The target is an alcohol dehydrogenase-like N-terminal domain-containing protein from a Chloroflexota bacterium.

Target sequence: MRAAVIERYGEPPVLRQRDEPNADGANLVEVTAAPLNPVDLSIATGKFYAGSPPTPYVPGGEGVGRPLQSGKPGPRVYFRAALPDGSLAERALISSGQTVPIPDSVPDACSERLPFRWPDCSAPAG

Starting minibinder sequence: HHLFDPLVLPLRPSSGMERNLEALERRGRRAGAENPDLGRLYERMVRRLRRIEDPFEVAVASAQEHMRIMQAAQ

Here is the predicted structure of the unmutated complex.
């Protein structure tokens, strides 16, 4: 799969081919959109106060995507990804915690980050 | 002041790509009002991104450019 990869701290990510995350087929998600958050870039400097993962790693702590069920994409969800298998890749792992369904009426450009942070789009039911 | 707001990066073909590029242009105008050098960096970023057809490559290029802009703003 294609992924954005931080190969060295402080250097911009590079596009690479990588093996898919190893999840024994569980919690694999086909990523449709991912936010680029300032914290993701701070982590990439290697100087983030809460720590940075060892390089190389795939950045991105959250996204929107379609969980793969028996190899088939399901309905869109908001998900959290765990580094080093971040969301800036064609496929990622859903970390622990709940996914949040994304209503079909919400465009990918508005289905970002957290359900409560969609001020320019239809608010999610909540 | 939010010189660097989060931006959703479509990783698949979608109508959201143009919306994202327009948002980056607006962000560049806001940054340029405070710091013309940052405004110019955003303008160059948008020109680069508009030449890329593959949404995933746009997302990676956007991440690269935002990292450069963040470092320049320090």
């Amino acid at each position: 799969m294609r992924a954005a990869v931080i190969e060295r701290y402080g250097e911009p990510p590079v596009l690479r081919q990588r093996d898919e995350p190893n999840a024994d087929g569980a919690n694999l998600v086909e990523v449709t959109a991912a936010p680029l958050n300032p914290v993701d870039l701070s982590i990439a400097t290697g100087k983030f106060y809460a720590g940075s993962p060892p390089t190389p790693y795939v950045p991105g702590g959250e996204g929107v995507g379609r969980p793969l069920q028996s190899g088939k994409p399901g309905p869109r969800v908001y998900f959290r990804a765990a580094l080093p298998d971040g969301s800036l890749a064609e496929r990622a792992l859903i970390s622990s915690g709940q996914t949040v369904p994304i209503p079909d009426s919400v465009p990918d450009a508005c289905s970002e980050r957290l359900p409560f942070r969609w001020p320019d789009c239809s608010a999610p039911a909540g | 002041h939010h010189l660097f707001d989060p931006l959703v990066l479509p990783l698949r073909p979608s109508s959201g790509m143009e919306r994202n590029l327009e948002a980056l242009e607006r962000r560049g105008r806001r940054a340029g009002a405070e710091n013309p050098d940052l405004g110019r960096l955003y303008e160059r970023m948008v020109r680069r991104l508009r030449r890329i057809e593959d949404p995933f490559e746009v997302a990676v290029a956007s991440a690269q450019e935002h990292m450069r802009i963040m470092q320049a703003a320090q």

All structures and binding effects described here are computed, and only experiments could confirm them.

## Trial 1: D5E/H66Y

The starting design is the first template, meaning the best design so far. Its loop residue Asp5 has no steady target contact, while His66, in its third helix, rests against target Leu36. Binding-wise, the D5E/H66Y variant is predicted to be improved, and it becomes the template.

Glu5 also lacks steady contacts, but Tyr66 reaches both Leu36 and Leu41 of the target. Nearby, binder Met67 trades target Ala44 for Leu41. A larger aromatic ring plausibly covers these leucines better, though neither mutation is tested alone.

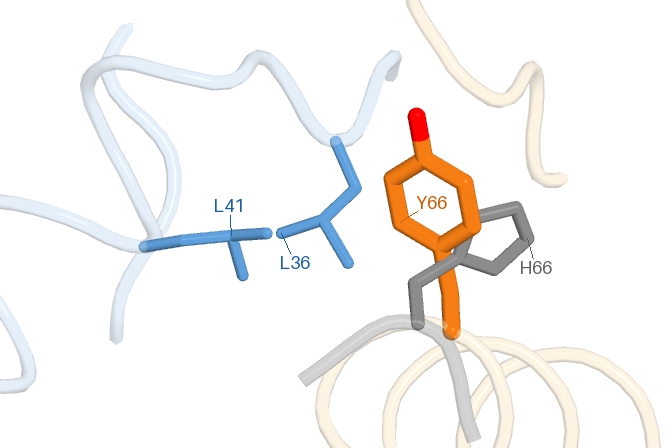
H66Y beside target Leu36 and Leu41, with the old side chain gray, the new one orange and target residues blue. These views use one predicted model apiece and draw its polar contacts as dashes; the text follows the consensus of the predictions, so the two can differ.

## Trial 2: M67F

Met67, in the binder's third helix, lies against target Gly10, Glu11, Pro12 and Leu41. The predicted effect of M67F on binding is neutral, so the template stays.

Phe67 gives up Gly10 and adds target Pro13 and Ala44. This patch seems to accept either a flexible or an aromatic hydrophobic side chain.

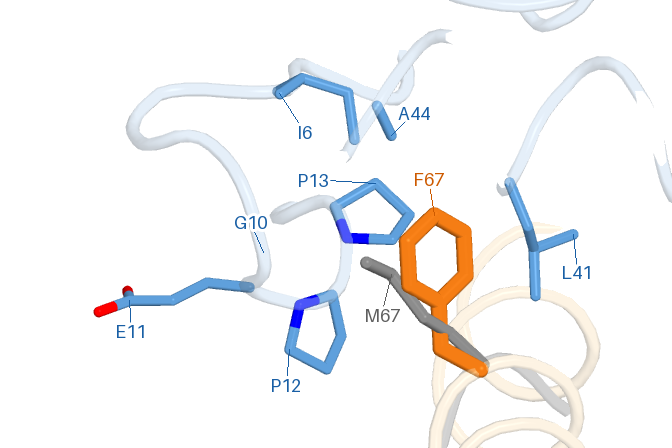
M67F with target Gly10 through Pro13, Leu41 and Ala44.

## Trial 3: P6L/L7V

Binder loop residue Pro6 only grazes target Pro35 through Asn37, Glu112 and Arg113. Leu7, in the binder's strand, hydrogen-bonds to target Leu36, backbone to backbone. P6L/L7V yields a looser binder in the prediction and is dropped.

Both new residues merely brush the target around Ala34 and Pro35, and the bond to Leu36 disappears. Weaker strand pairing may explain the loss, although this trial cannot separate the mutations.

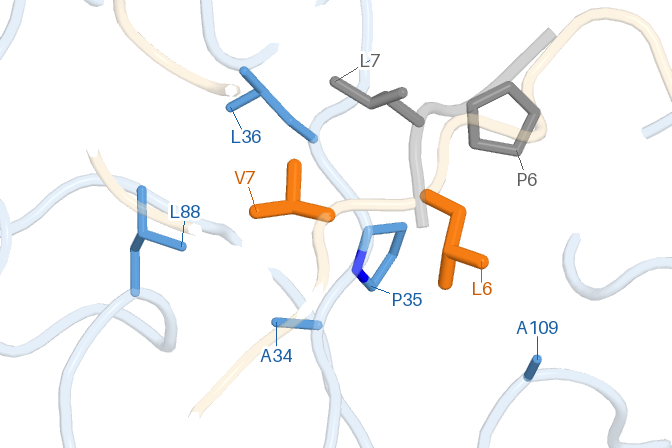
P6L/L7V near target Ala34, Pro35 and Leu36, with the old binder laid onto the new pose.

## Trial 4: R27A

Arg27, in the binder's first helix, has no steady target contact in this template. The R27A variant is expected to bind less tightly and is not kept.

Ala27 makes no steady contact either, while binder Leu9 loses its packing against target Leu88. The effect may be indirect, since the contacts at position 27 do not explain it.

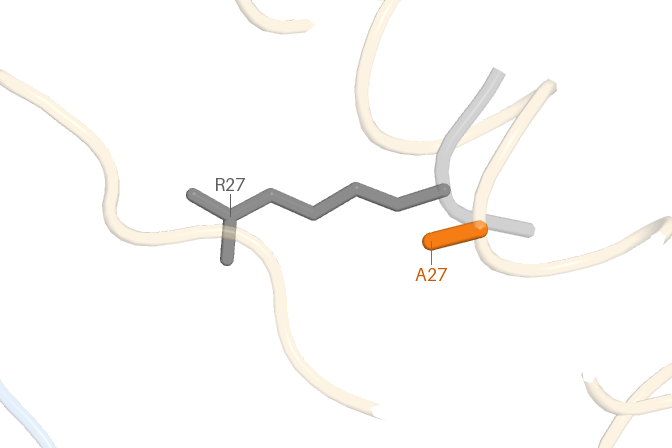
R27A, with no target residue close enough to be drawn.

## Trial 5: L9T/R68S

Binder strand residue Leu9 pairs its backbone with target Ala34 and packs against Leu88. Arg68, in the third helix, touches target Pro12. In the prediction, binding of the L9T/R68S variant is severely impaired, so the template stands.

Thr9 keeps the backbone bond but loses Leu88, and Ser68 lets go of Pro12. Both side chains are shorter and offer less nonpolar surface, so either could contribute.

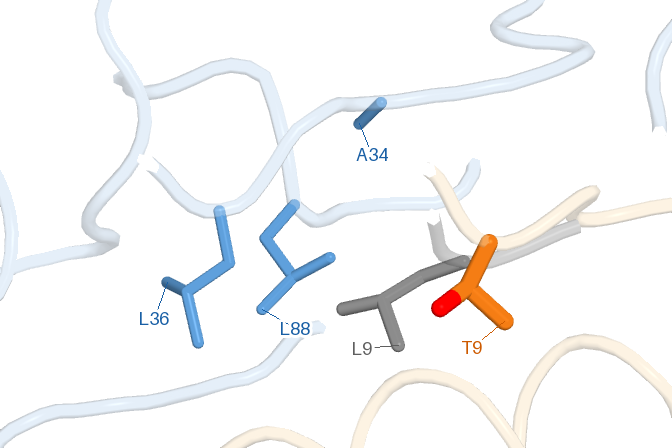
L9T with target Ala34, Leu36 and Leu88.

## Trial 6: P55A

Pro55, at the start of the binder's third helix, makes no steady target contact. The computed verdict on P55A is favorable, and it joins D5E/H66Y in the template.

Ala55 has no steady contact either. Elsewhere, binder Leu11 gains target Leu88, and binder Arg12 gains packing against Val31 and a backbone hydrogen bond with Thr32. Removing the rigid proline may let the binder settle differently, an indirect benefit.

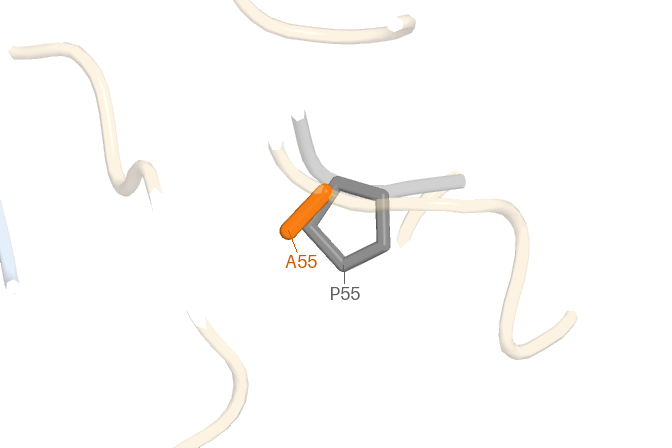
P55A, with no target residue near enough to be shown.

## Trial 7: L9Y

Binder Leu9 still bonds to the backbone of target Ala34 and leans on Leu88. L9Y yields a much looser binder by prediction and is discarded.

Tyr9 keeps both contacts and adds target Leu36. However, binder Arg12 loses its backbone bond to target Thr32 and sits near the like-charged Arg91, while binder Arg27 gains a salt bridge with Glu112. The bulky ring may displace the neighboring loop. Given the threonine result too, leucine's size and nonpolar character seem to suit this site.

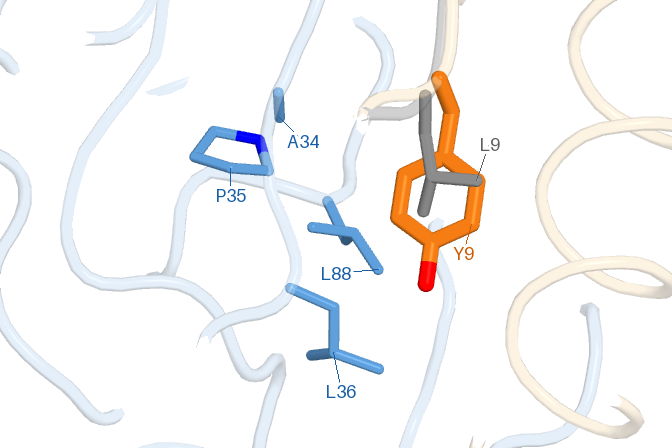
L9Y with target Ala34, Pro35, Leu36 and Leu88.

## Trial 8: L7K

Binder Leu7 ties the strand to target Leu36 through its backbone. The L7K variant is expected to bind far less tightly than the template, which is retained.

No reliable bound arrangement emerges, so new contacts cannot be assigned. Lysine could form the same backbone bond, which suggests that leucine's side chain helps hold the strand in place.

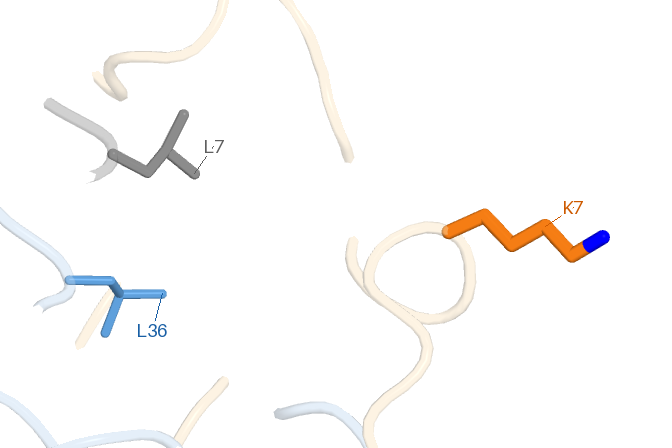
L7K near target Leu36, with the variant laid onto the earlier design's pose.

## Trial 9: R27Q

In the current template, binder Arg27 hydrogen-bonds to the backbone of target Cys110. Predicted binding of the R27Q variant is essentially unchanged, and the template stays.

Gln27 bonds to the backbone of target Ala109 instead, so the positive charge appears dispensable. Binder Arg12 loses its backbone bond to Thr32 here too, so that loss alone probably does not explain L9Y.

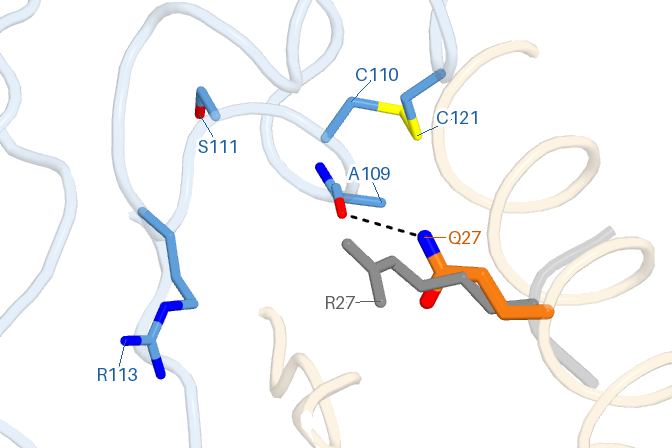
R27Q with target Ala109, Cys110 and Ser111.

## Trial 10: A23W/R26H

In the binder's first helix, Ala23 rests on target Pro107 and Ala109, and Arg26 skims Ser111. For A23W/R26H, the computed call is neutral, and neither mutation is carried forward.

Trp23 adds target Cys110, Cys121, Ala123 and Pro124 and hydrogen-bonds to the Cys121 backbone. His26 also meets Pro124. Meanwhile binder Leu11 loses target Leu88, and binder Arg19 loses packing against Ser105, perhaps offsetting the gains. More contact does not automatically make a better design.

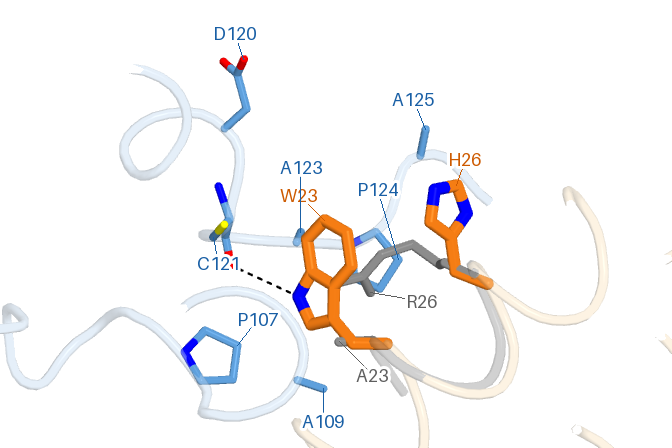
A23W/R26H with target Pro107, Ala109, Cys121, Ala123 and Pro124.

## Trial 11: R30H

Arg30, farther along the binder's first helix, has no steady target contact. R30H yields a binder predicted to match the template and is not adopted.

His30 touches target Pro119, while binder Arg12 and Arg19 each lose a contact. This peripheral position appears to matter little.

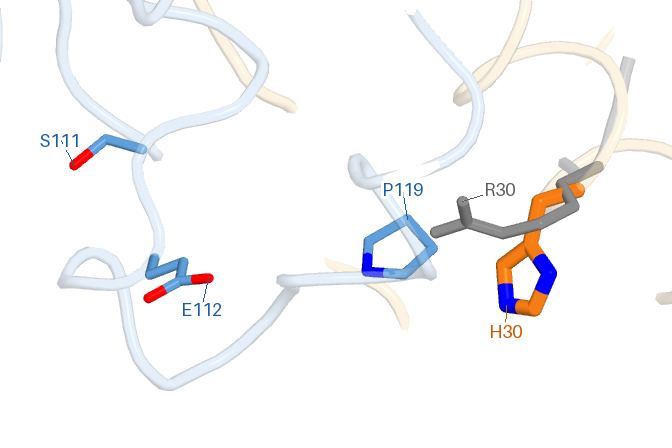
R30H with target Ser111, Glu112 and Pro119.

## Trial 12: R27M

This mutation replaces binder Arg27, the hydrogen-bond donor to the backbone of target Cys110. The R27M variant is expected to bind about as well as the template, which remains in place.

Met27 packs against target Ala109 without that bond. Arginine, glutamine and methionine all serve, whereas alanine fared worse on an earlier template. Length may therefore matter more than charge or hydrogen bonding.

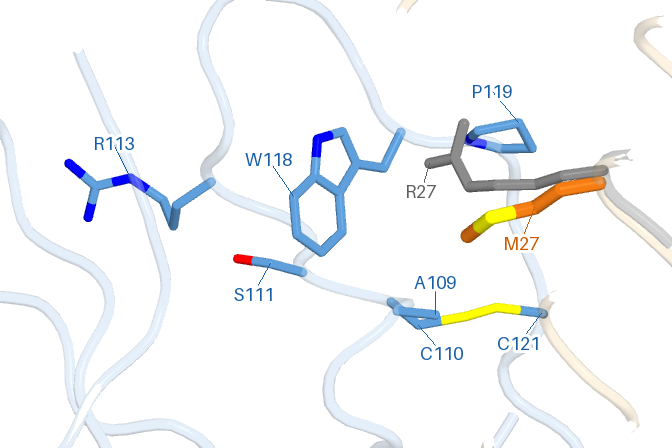
R27M with target Ala109, Cys110 and Ser111.

## Trial 13: L11N

Leu11, in the loop after the binder's strand, nestles against target Val31 and Leu88 and shares a backbone hydrogen bond with Thr32. For the L11N variant, predicted binding is sharply impaired, and the template is kept.

Asn11 retains the backbone bond and touches Thr32, but loses Val31 and Leu88. Neighboring binder Arg12 also releases Thr32. A polar amide is probably a poor substitute for leucine against this hydrophobic patch.

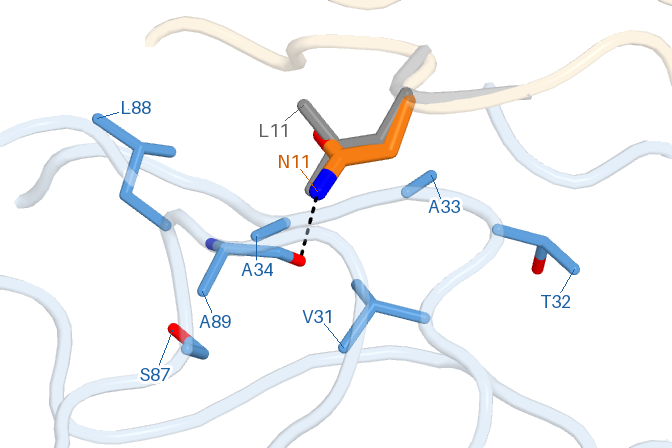
L11N with target Val31, Thr32 and Leu88.

## Trial 14: P6L

Binder Pro6 now lies against target Asn37 and Pro115. The predicted effect of P6L on its own is unfavorable, so proline stays.

Leu6 keeps Asn37 but loses Pro115. Proline may both fit this spot and stiffen the approach to the strand. P6L could thus account for the loss in trial 3, leaving valine's role unresolved.

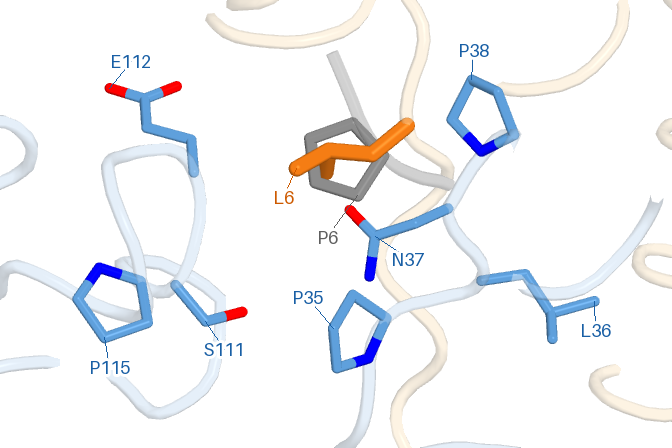
P6L with target Leu36, Asn37 and Pro115.

## Trial 15: L7F/R12E

Binder Leu7 pairs with the backbone of target Leu36. Binder loop residue Arg12 lies along target Glu30 through Thr32, with a salt bridge to Glu30 and a backbone bond to Thr32. L7F/R12E yields a far looser binder in the prediction and is set aside.

Both backbone bonds survive, but Glu12 places a negative charge near Glu30, and binder Leu11 loses target Leu88. Turning attraction into repulsion is a likely cause, though Phe7 may share responsibility.

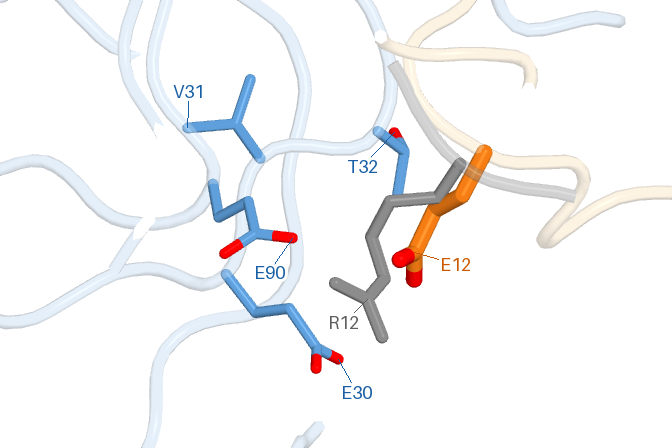
R12E with target Glu30, Val31, Thr32 and Glu90.

## Trial 16: P6D/Q64W

Binder Pro6 touches target Asn37 and Pro115. Gln64, in the third helix, rests on target Pro12 and hydrogen-bonds to the Pro13 backbone. The P6D/Q64W variant is expected to bind much less tightly than the template and is not taken forward.

Its placement on the target is too uncertain to read contacts from. Aspartate removes proline's rigidity, and tryptophan replaces a slim amide with a bulky ring, so either might be disruptive.

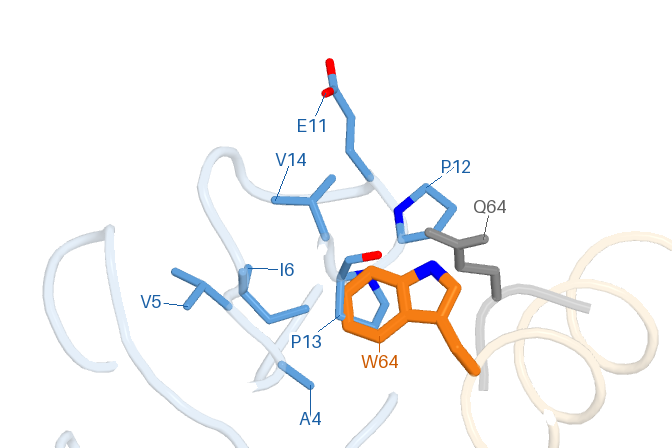
Q64W near target Pro12 and Pro13, with the variant laid onto the earlier design's pose.

## What the predictions favor

The best design carries D5E/P55A/H66Y. It has a confidently modelled interface and is predicted to bind far better than the starting design.

Final sequence: HHLFEPLVLPLRPSSGMERNLEALERRGRRAGAENPDLGRLYERMVRRLRRIEDAFEVAVASAQEYMRIMQAAQ

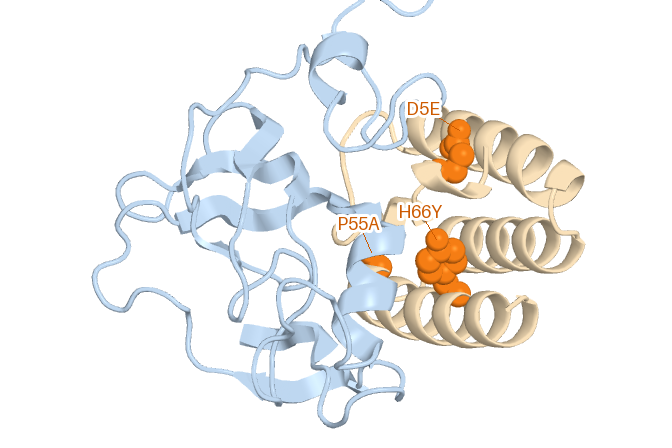
The final complex, with the target pale blue, the binder pale orange and side chains that differ from the start as orange spheres.

The predictions favor a binder whose strand and following loop pair with the backbone of target Thr32, Ala34 and Leu36. Side chains matter here too: proline at binder position 6, leucine at 7, leucines at 9 and 11 to cover target Leu88 and Val31, and probably a positive residue at 12 facing Glu30.

On the third helix, they favor alanine over proline at 55, probably tyrosine at 66 over target Leu36 and Leu41, and methionine or phenylalanine at 67. Binder Gln64 holds target Pro12 and Pro13 but is never varied alone. Binder Asp54 forms a salt bridge with target Arg2, and binder Phe56 and Val60 pack around Leu15, though these three are untested. The first helix, near target Pro107 through Cys110, is more tolerant, with an apparent preference for a long side chain at 27.

The predictions argue against replacing Pro6, putting lysine at 7, a bulky ring at 9 or a small polar residue at 11, and probably against an acid at 12. Added contacts near the target's C-terminal tail bring no predicted gain.